# Fitting a nanobody to an L,D-transpeptidase domain

Aromatic rings need nonpolar company, while exposed backbone needs precisely placed hydrogen-bond partners. A binder faces both demands at this site on an L,D-TPase catalytic domain-containing protein from Streptosporangiaceae. All structures and binding changes here are computed, not measured.

Target sequence: MGSKGAAVKDLQLRLKELAYDPGKIDGRYGGATQAAVWAFQKIHGIRPNQAGSVASATWKALENPRNPRVLVPKGKPDRAEVDLTKQIVVLYRGGQVRLISHISSGSGIPYCEETEWDGRRQRFCGNSKTPTGDYKTTWRRSGWHKSYLGQLYNPIFFNGGIAFHGALSVPLAPASHGCVRLPMHVAAKLPAMLGKGVPVHVRGAFRR

Starting nanobody (VHH): EVQLVESGGGLVQAGGSLRLSCVASGIDYFGPDMAWYRQPPGNERDWVATIPGNGTSYADSVKGRFTVSRDNAKNTLYLQMNSLEPEDTATYYCWDKPEDIWGQGTLVTVSS

The predicted pose of the binder on its target:
């Protein structure tokens, strides 16, 4: 992170071409570009790292990229596929890959946390799971939305209180209370890419 | 338009159990942040339980006896009430907080 130059700009252009939104095409290896690289590496069986650089294995894979594995082969043309195993999401639009993004889903770690909610101190307990299944997008908000466990950027809900949303931290392992965290630059564009009533398919399991 | 309809109330002996249901229509609003309140006769509405996602929170007076849950596929919120006491006598309401919509209520009467 922090690398600059023509090679980084080439990387960003290639990632964008392949639907891995790298953020700005500015020649700066920042968090948005790193998230796009992580999604690419995970799909191509390359171990992601936090070194802020791209090794030869990744450059070779960028020359001969493969499509993400389709989780729902007969799914609707407009849909989201969440791969809990790889910690990625793929958005399809008109049957084509529109976006591939790195995610962090629910940790599965039970919690009890106190917070101020509805004018009172309340103790909330839950299981932090992002359940597999077939859902649809439902309720949403533009901008920052205060939830009982923190702030959600551009949340799009699909399973009760479980939403896609932007977050400032999207680690390589599942770390949320159940929501599907997205990089901020991806979440900023998500409302335009993911409509209301759109199928959301959640598959797989993360191995720690 | 979101509408909420509670059911499952009735007369029950102390120590008994009831399961309340709240059915939501208008799926865009069946939602992330739901709650149960109750209004004892002649009194103000009291908070009972909140389920603002997958987490739950309870008023001290019902903790351990009441369980809130939801079935998102059916757009239904539940309140399982066990070990009922005469002090639980109230009209019970469900609340969709994001849309600020209340149901009509269902009466629970607990006899000693």
């Amino acid at each position: 992170m922090g690398s600059k130059g023509a090679a980084v700009k080439d990387l960003q252009l290639r990632l964008k071409e392949l639907a891995y939104d790298p953020g700005k095409i500015d020649g700066r290896y920042g968090g948005a570009t790193q998230a796009a690289v992580w999604a690419f590496q995970k799909i191509h069986g390359i171990r992601p790292n936090q070194a802020g650089s791209v090794a030869s294995a990744t450059w070779k894979a960028l020359e001969n990229p493969r499509n993400p594995r389709v989780l729902v082969p007969k799914g609707k043309p407009d849909r989201a596929e969440v791969d809990l195993t790889k910690q990625i999401v793929v958005l399809y639009r008109g049957g084509q890959v529109r976006l591939i993004s790195h995610i962090s889903s629910g940790s599965g770690i039970p919690y009890c946390e106190e917070t101020e909610w509805d004018g009172r101190r309340q103790r909330f307990c839950g299981n932090s799971k992002t359940p597999t299944g077939d859902y649809k997008t439902t309720w949403r908000r533009s901008g920052w939305h205060k939830s009982y466990l923190g702030q959600l950027y551009n949340p799009i809900f699909f399973n009760g209180g479980i939403a896609f949303h932007g977050a400032l931290s999207v680690p390589l392992a599942p770390a949320s209370h159940g929501c599907v965290r997205l990089p901020m630059h991806v979440a900023a564009k998500l409302p335009a890419m993911l409509g209301k009533g759109v199928p959301v398919h959640v598959r797989g399991a993360f191995r720690r | 338009e979101v509408q909420l309809v509670e059911s499952g109330g009735g007369l029950v002996q102390a120590g008994g159990s009831l399961r309340l249901s709240c059915v939501a229509s208008g799926i865009d609003y069946f939602g992330p942040d739901m709650a149960w309140y109750r209004q004892p006769p002649g009194n103000e509405r009291d908070w009972v339980a909140t389920i603002p996602g997958n987490g739950t929170s309870y008023a001290d007076s019902v903790k351990g006896r009441f369980t809130v849950s939801r079935d998102n596929a059916k757009n239904t919120l539940y309140l399982q009430m066990n070990s009922l006491e005469p002090e639980d006598t109230a009209t019970y309401y469900c609340w969709d907080k994001p849309e600020d919509i209340w149901g009509q209520g269902t009466l629970v009467t607990v006899s000693s």

Numbering runs sequentially along each chain, without an antibody scheme. Every binder residue discussed is numbered below 100, and every target residue above 100.

Initially, the binder's CDR1 loop rests on target W117, W139 and F157. CDR2 lies along the target strand around F124, while CDR3 meets W139 and D118. Each step makes one mutation in the working design, the best sequence so far.

## CDR2 and CDR1 around target Y148 and W117

The first step, N54->G in CDR2, leaves predicted binding about the same. The asparagine only grazes target C125, G126, K129 and Y148, and glycine is similarly peripheral, so there seems little to lose in this pose. The working design keeps N54.

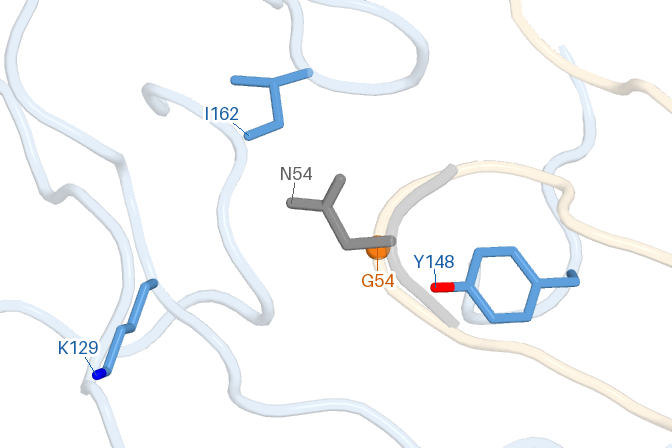
N54->G near target K129, Y148 and I162, with the old side chain gray, the new one orange and target residues blue. Only one of the repeated predictions is pictured each time, with dashes for its possible hydrogen bonds; a bond that most other predictions lack is treated as absent in the text.

Next door, G55->E makes no appreciable difference to predicted binding. Glycine's backbone hydrogen bond to target Y148 gives way to glutamate packing against F124, C125, G126 and Y148. Binder T56 and S57 lose hydrogen bonds to the target backbone, so gains and losses may cancel. G55 stays.

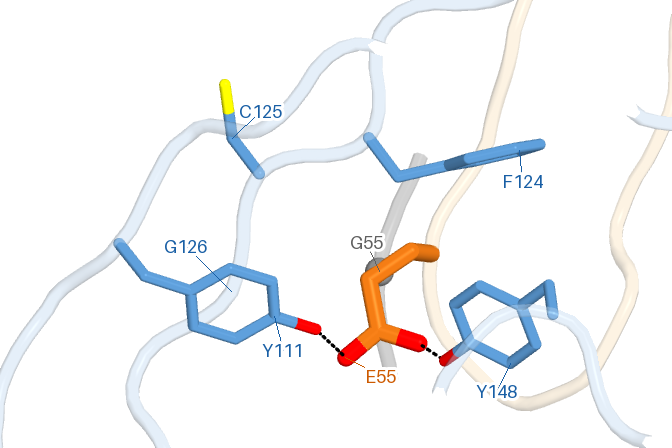
G55->E beside target F124, C125, G126 and Y148.

G55->S is predicted to impair binding and is dropped. Serine hydrogen-bonds to the backbone of target C125 and leans on Y148, replacing glycine's bond to that tyrosine. The exchange looks reasonable, and the contacts do not explain the decline.

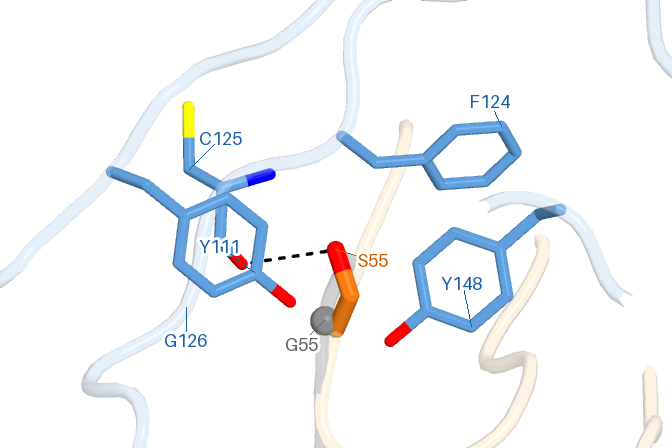
G55->S with target F124, C125 and Y148.

In CDR1, D33->E leaves predicted binding essentially level. The longer acid still lies against target W117 and reaches H145 for a hydrogen bond, while binder Y37 gains one to R120. New polar contacts may only repay the cost of shedding water. D33 remains.

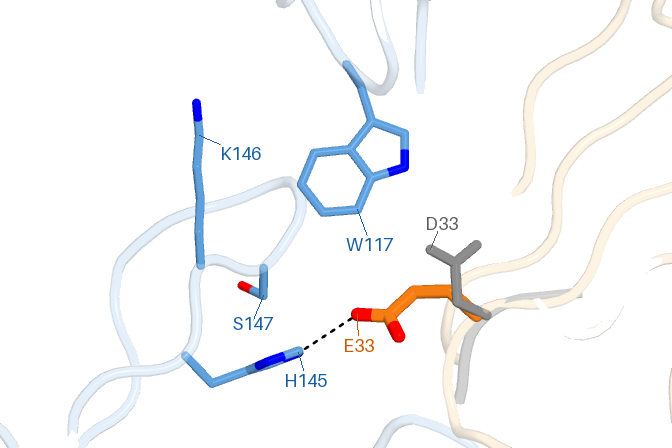
D33->E among target W117, H145, K146 and S147.

With G55->N, predicted binding is weaker. The variant has no reliable modelled placement, so the fate of glycine's bond to target Y148 is unknown. The starting sequence is still the working design.

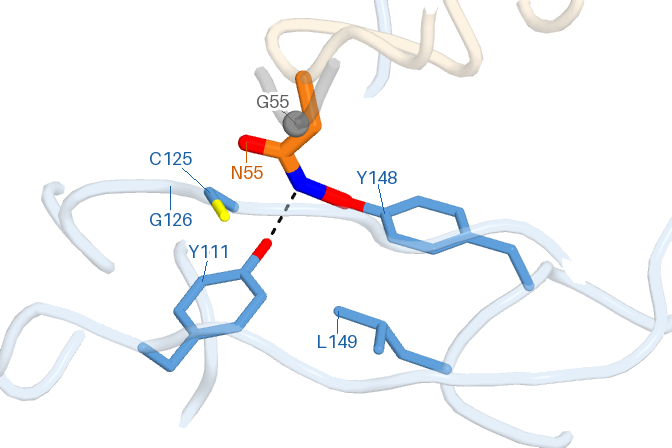
G55->N near target C125, G126, Y148 and L149.

## CDR3 against target W139

E99->R is predicted to improve binding, and it joins the working design. Glutamate hydrogen-bonds to target W139, whereas arginine packs against it. A flat, positively charged guanidinium group suits an electron-rich indole ring, so a cation–π attraction is a plausible reason.

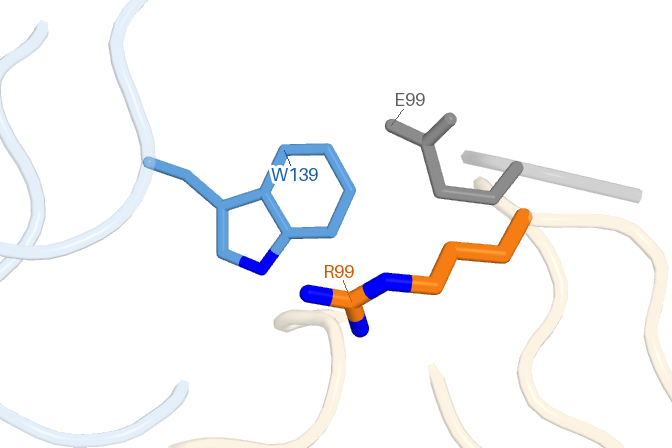
E99->R beside target W139.

From this new baseline, R99->N is predicted to diminish binding. The short, neutral asparagine scarcely reaches target W139, which suggests that arginine's contact is worth having. R99 is retained.

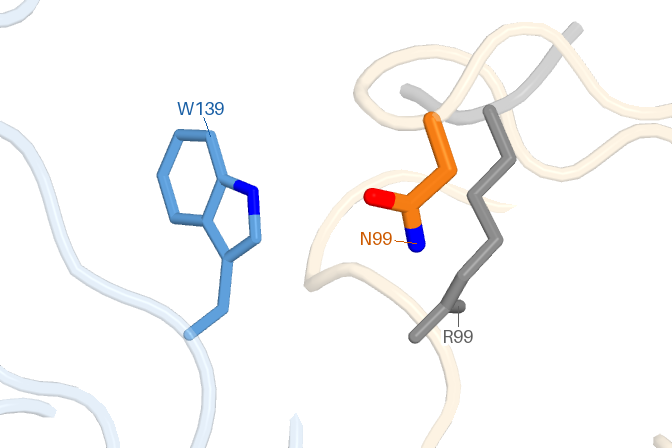
R99->N and target W139.

Predicted binding is also weaker after R99->W, so arginine stays. Tryptophan still sits against target W139, implying that bulk alone is insufficient and charge may matter. Binder D33 also loses a hydrogen bond it now makes to W117, which complicates that reading.

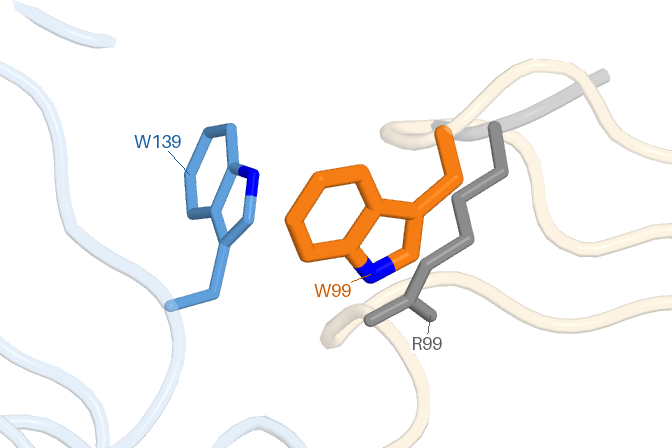
R99->W next to target W139.

## CDR2 along target F124 and Y148

P52->D is predicted to impair binding severely and is discarded. Proline nestles against target F124 and Y148, but the aspartate variant cannot be placed with confidence. Burying a carboxylate among aromatic rings is generally costly, a possible cause that this uncertain structure cannot confirm.

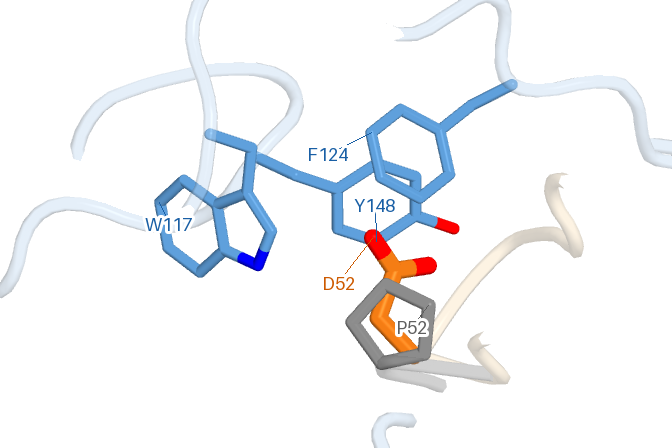
P52->D laid onto the earlier design's pose, with target W117, F124 and Y148.

After G55->L, predicted binding is far weaker. Leucine gives up the bond to target Y148 and merely brushes Y111, C125, G126 and L149. Binder D33, T56 and N72 lose hydrogen bonds to W117, C125 and N159, respectively. Unlike glutamate, leucine apparently disturbs its surroundings without compensating packing. It is not kept.

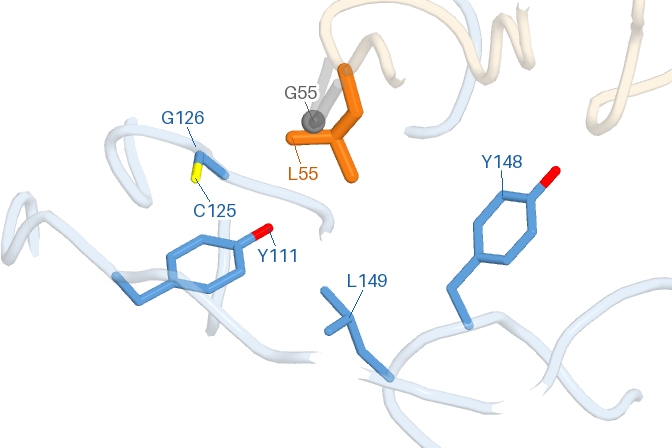
G55->L amid target Y111, C125, G126, Y148 and L149.

G55->P is predicted to diminish binding, leaving the working design unchanged. Proline contacts target F124 and Y148, but the backbone bond to Y148 disappears. Its rigid ring may restrict the loop, although no single contact accounts for all the results at this position.

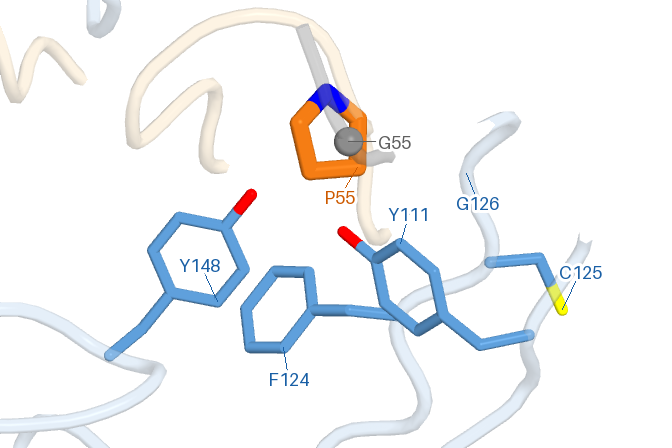
G55->P alongside target F124, C125 and Y148.

## CDR1 at target W139 and F157

The mutation P32->S gives weaker predicted binding, and proline stays. Both residues touch target W139 and F157, but a small hydroxyl side chain probably complements those rings less well than proline's nonpolar ring. Binder S57 also loses its packing against Q122.

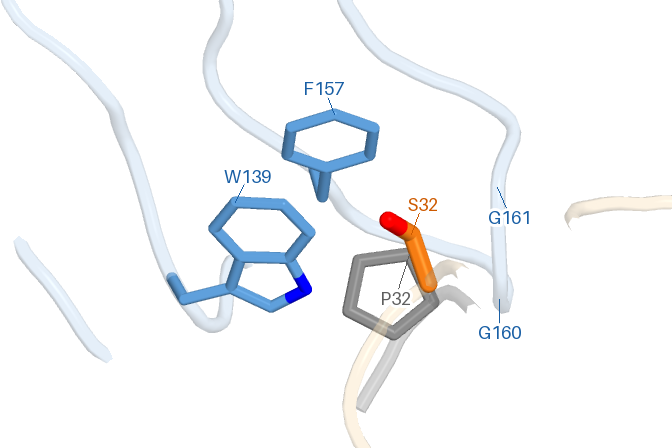
P32->S with target W139, F157, G160 and G161.

## CDR2 between the target's rings and loops

P52->I is predicted to boost binding and is carried forward with R99. Isoleucine keeps the contacts with target F124 and Y148, adds W117, and makes a backbone hydrogen bond to Y148 as binder G55 loses its own. Binder N54 leaves I162 and gains hydrogen bonds to Y111 and the N127 backbone. The benefit could come from fuller hydrophobic packing, from the loop resettling without proline, or both.

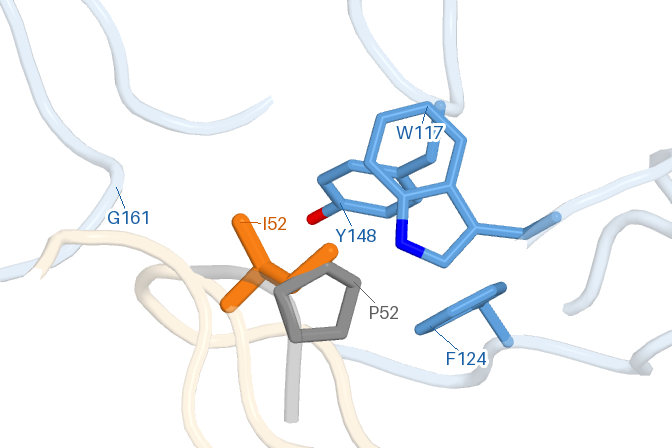
P52->I among target W117, F124, Y148 and G161.

On that background, N54->Y is predicted to impair binding. Asparagine now hydrogen-bonds to target Y111 and the backbones of N127, S128, K129 and H177. Tyrosine trades this network for packing against P131 and I162 and a bond to N159, while binder I52 loses its bond to Y148. The compact amide, dispensable in the starting pose, seems to matter in this one, and it stays.

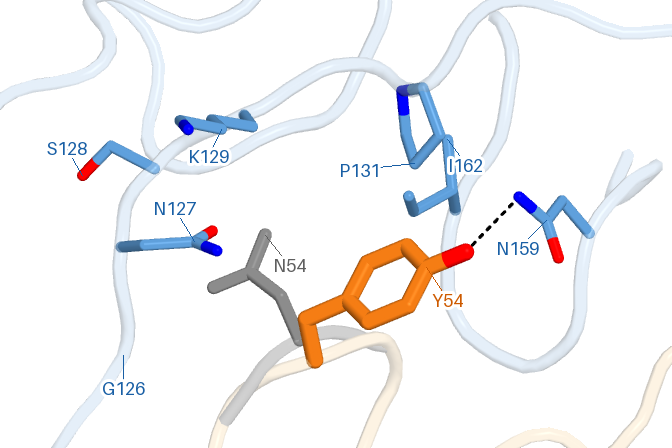
N54->Y near target N127, S128, K129, P131, N159 and I162.

## CDR1 around target F157 and G161

With P32->N, predicted binding is much weaker, and the mutation is rejected. Asparagine bonds to the backbone of target G161 but abandons W139 and F157. In CDR2, I52 loses its bond to Y148, and N54 its bonds to Y111 and N127. As with serine, a polar group appears a poor substitute for proline here.

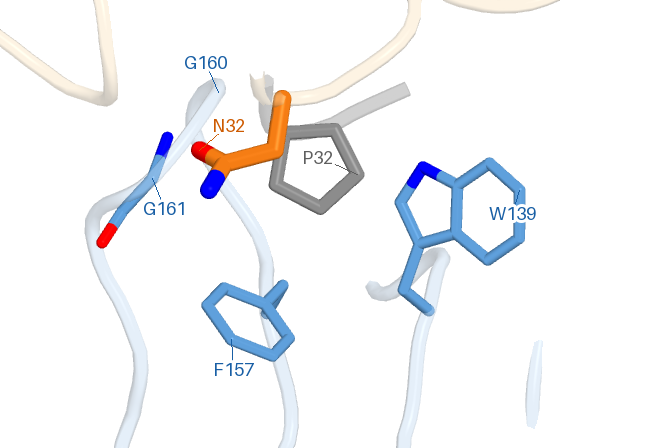
P32->N beside target W139, F157, G160 and G161.

## What this target wants from a binder

The best design overall combines E99->R and P52->I. Its predicted binding is far stronger than the starting nanobody's, and its interface is modelled with confidence.

Final sequence: EVQLVESGGGLVQAGGSLRLSCVASGIDYFGPDMAWYRQPPGNERDWVATIIGNGTSYADSVKGRFTVSRDNAKNTLYLQMNSLEPEDTATYYCWDKPRDIWGQGTLVTVSS

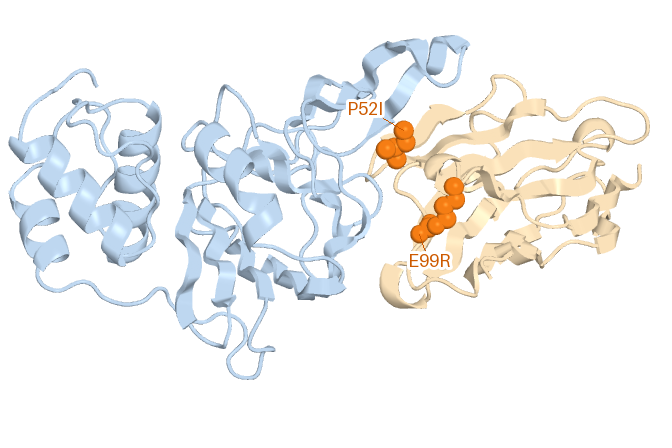
The whole final complex, with the target pale blue, the binder pale orange and side chains that differ from the start as orange spheres.

The predictions favor covering the target's aromatic rings: branched, hydrophobic isoleucine at binder position 52 against W117, F124 and Y148, proline at 32 against W139 and F157, and long, cationic arginine at 99 against W139.

They also favor a compact CDR2 that meets the target backbone, with asparagine at 54 once I52 is present. Glycine suits 55, where only glutamate holds level. Binder T56 and S57 hydrogen-bond along the target strand, Y29 and P98 flank W139, and K97 forms a salt bridge with D118, though no step tests these positions.

The changes to avoid, as modelled, are a carboxylate at 52, small polar residues at 32, tyrosine at 54, asparagine or tryptophan at 99, and most tested replacements at 55, especially leucine. A new contact has to be weighed against those it displaces, including contacts in neighboring loops.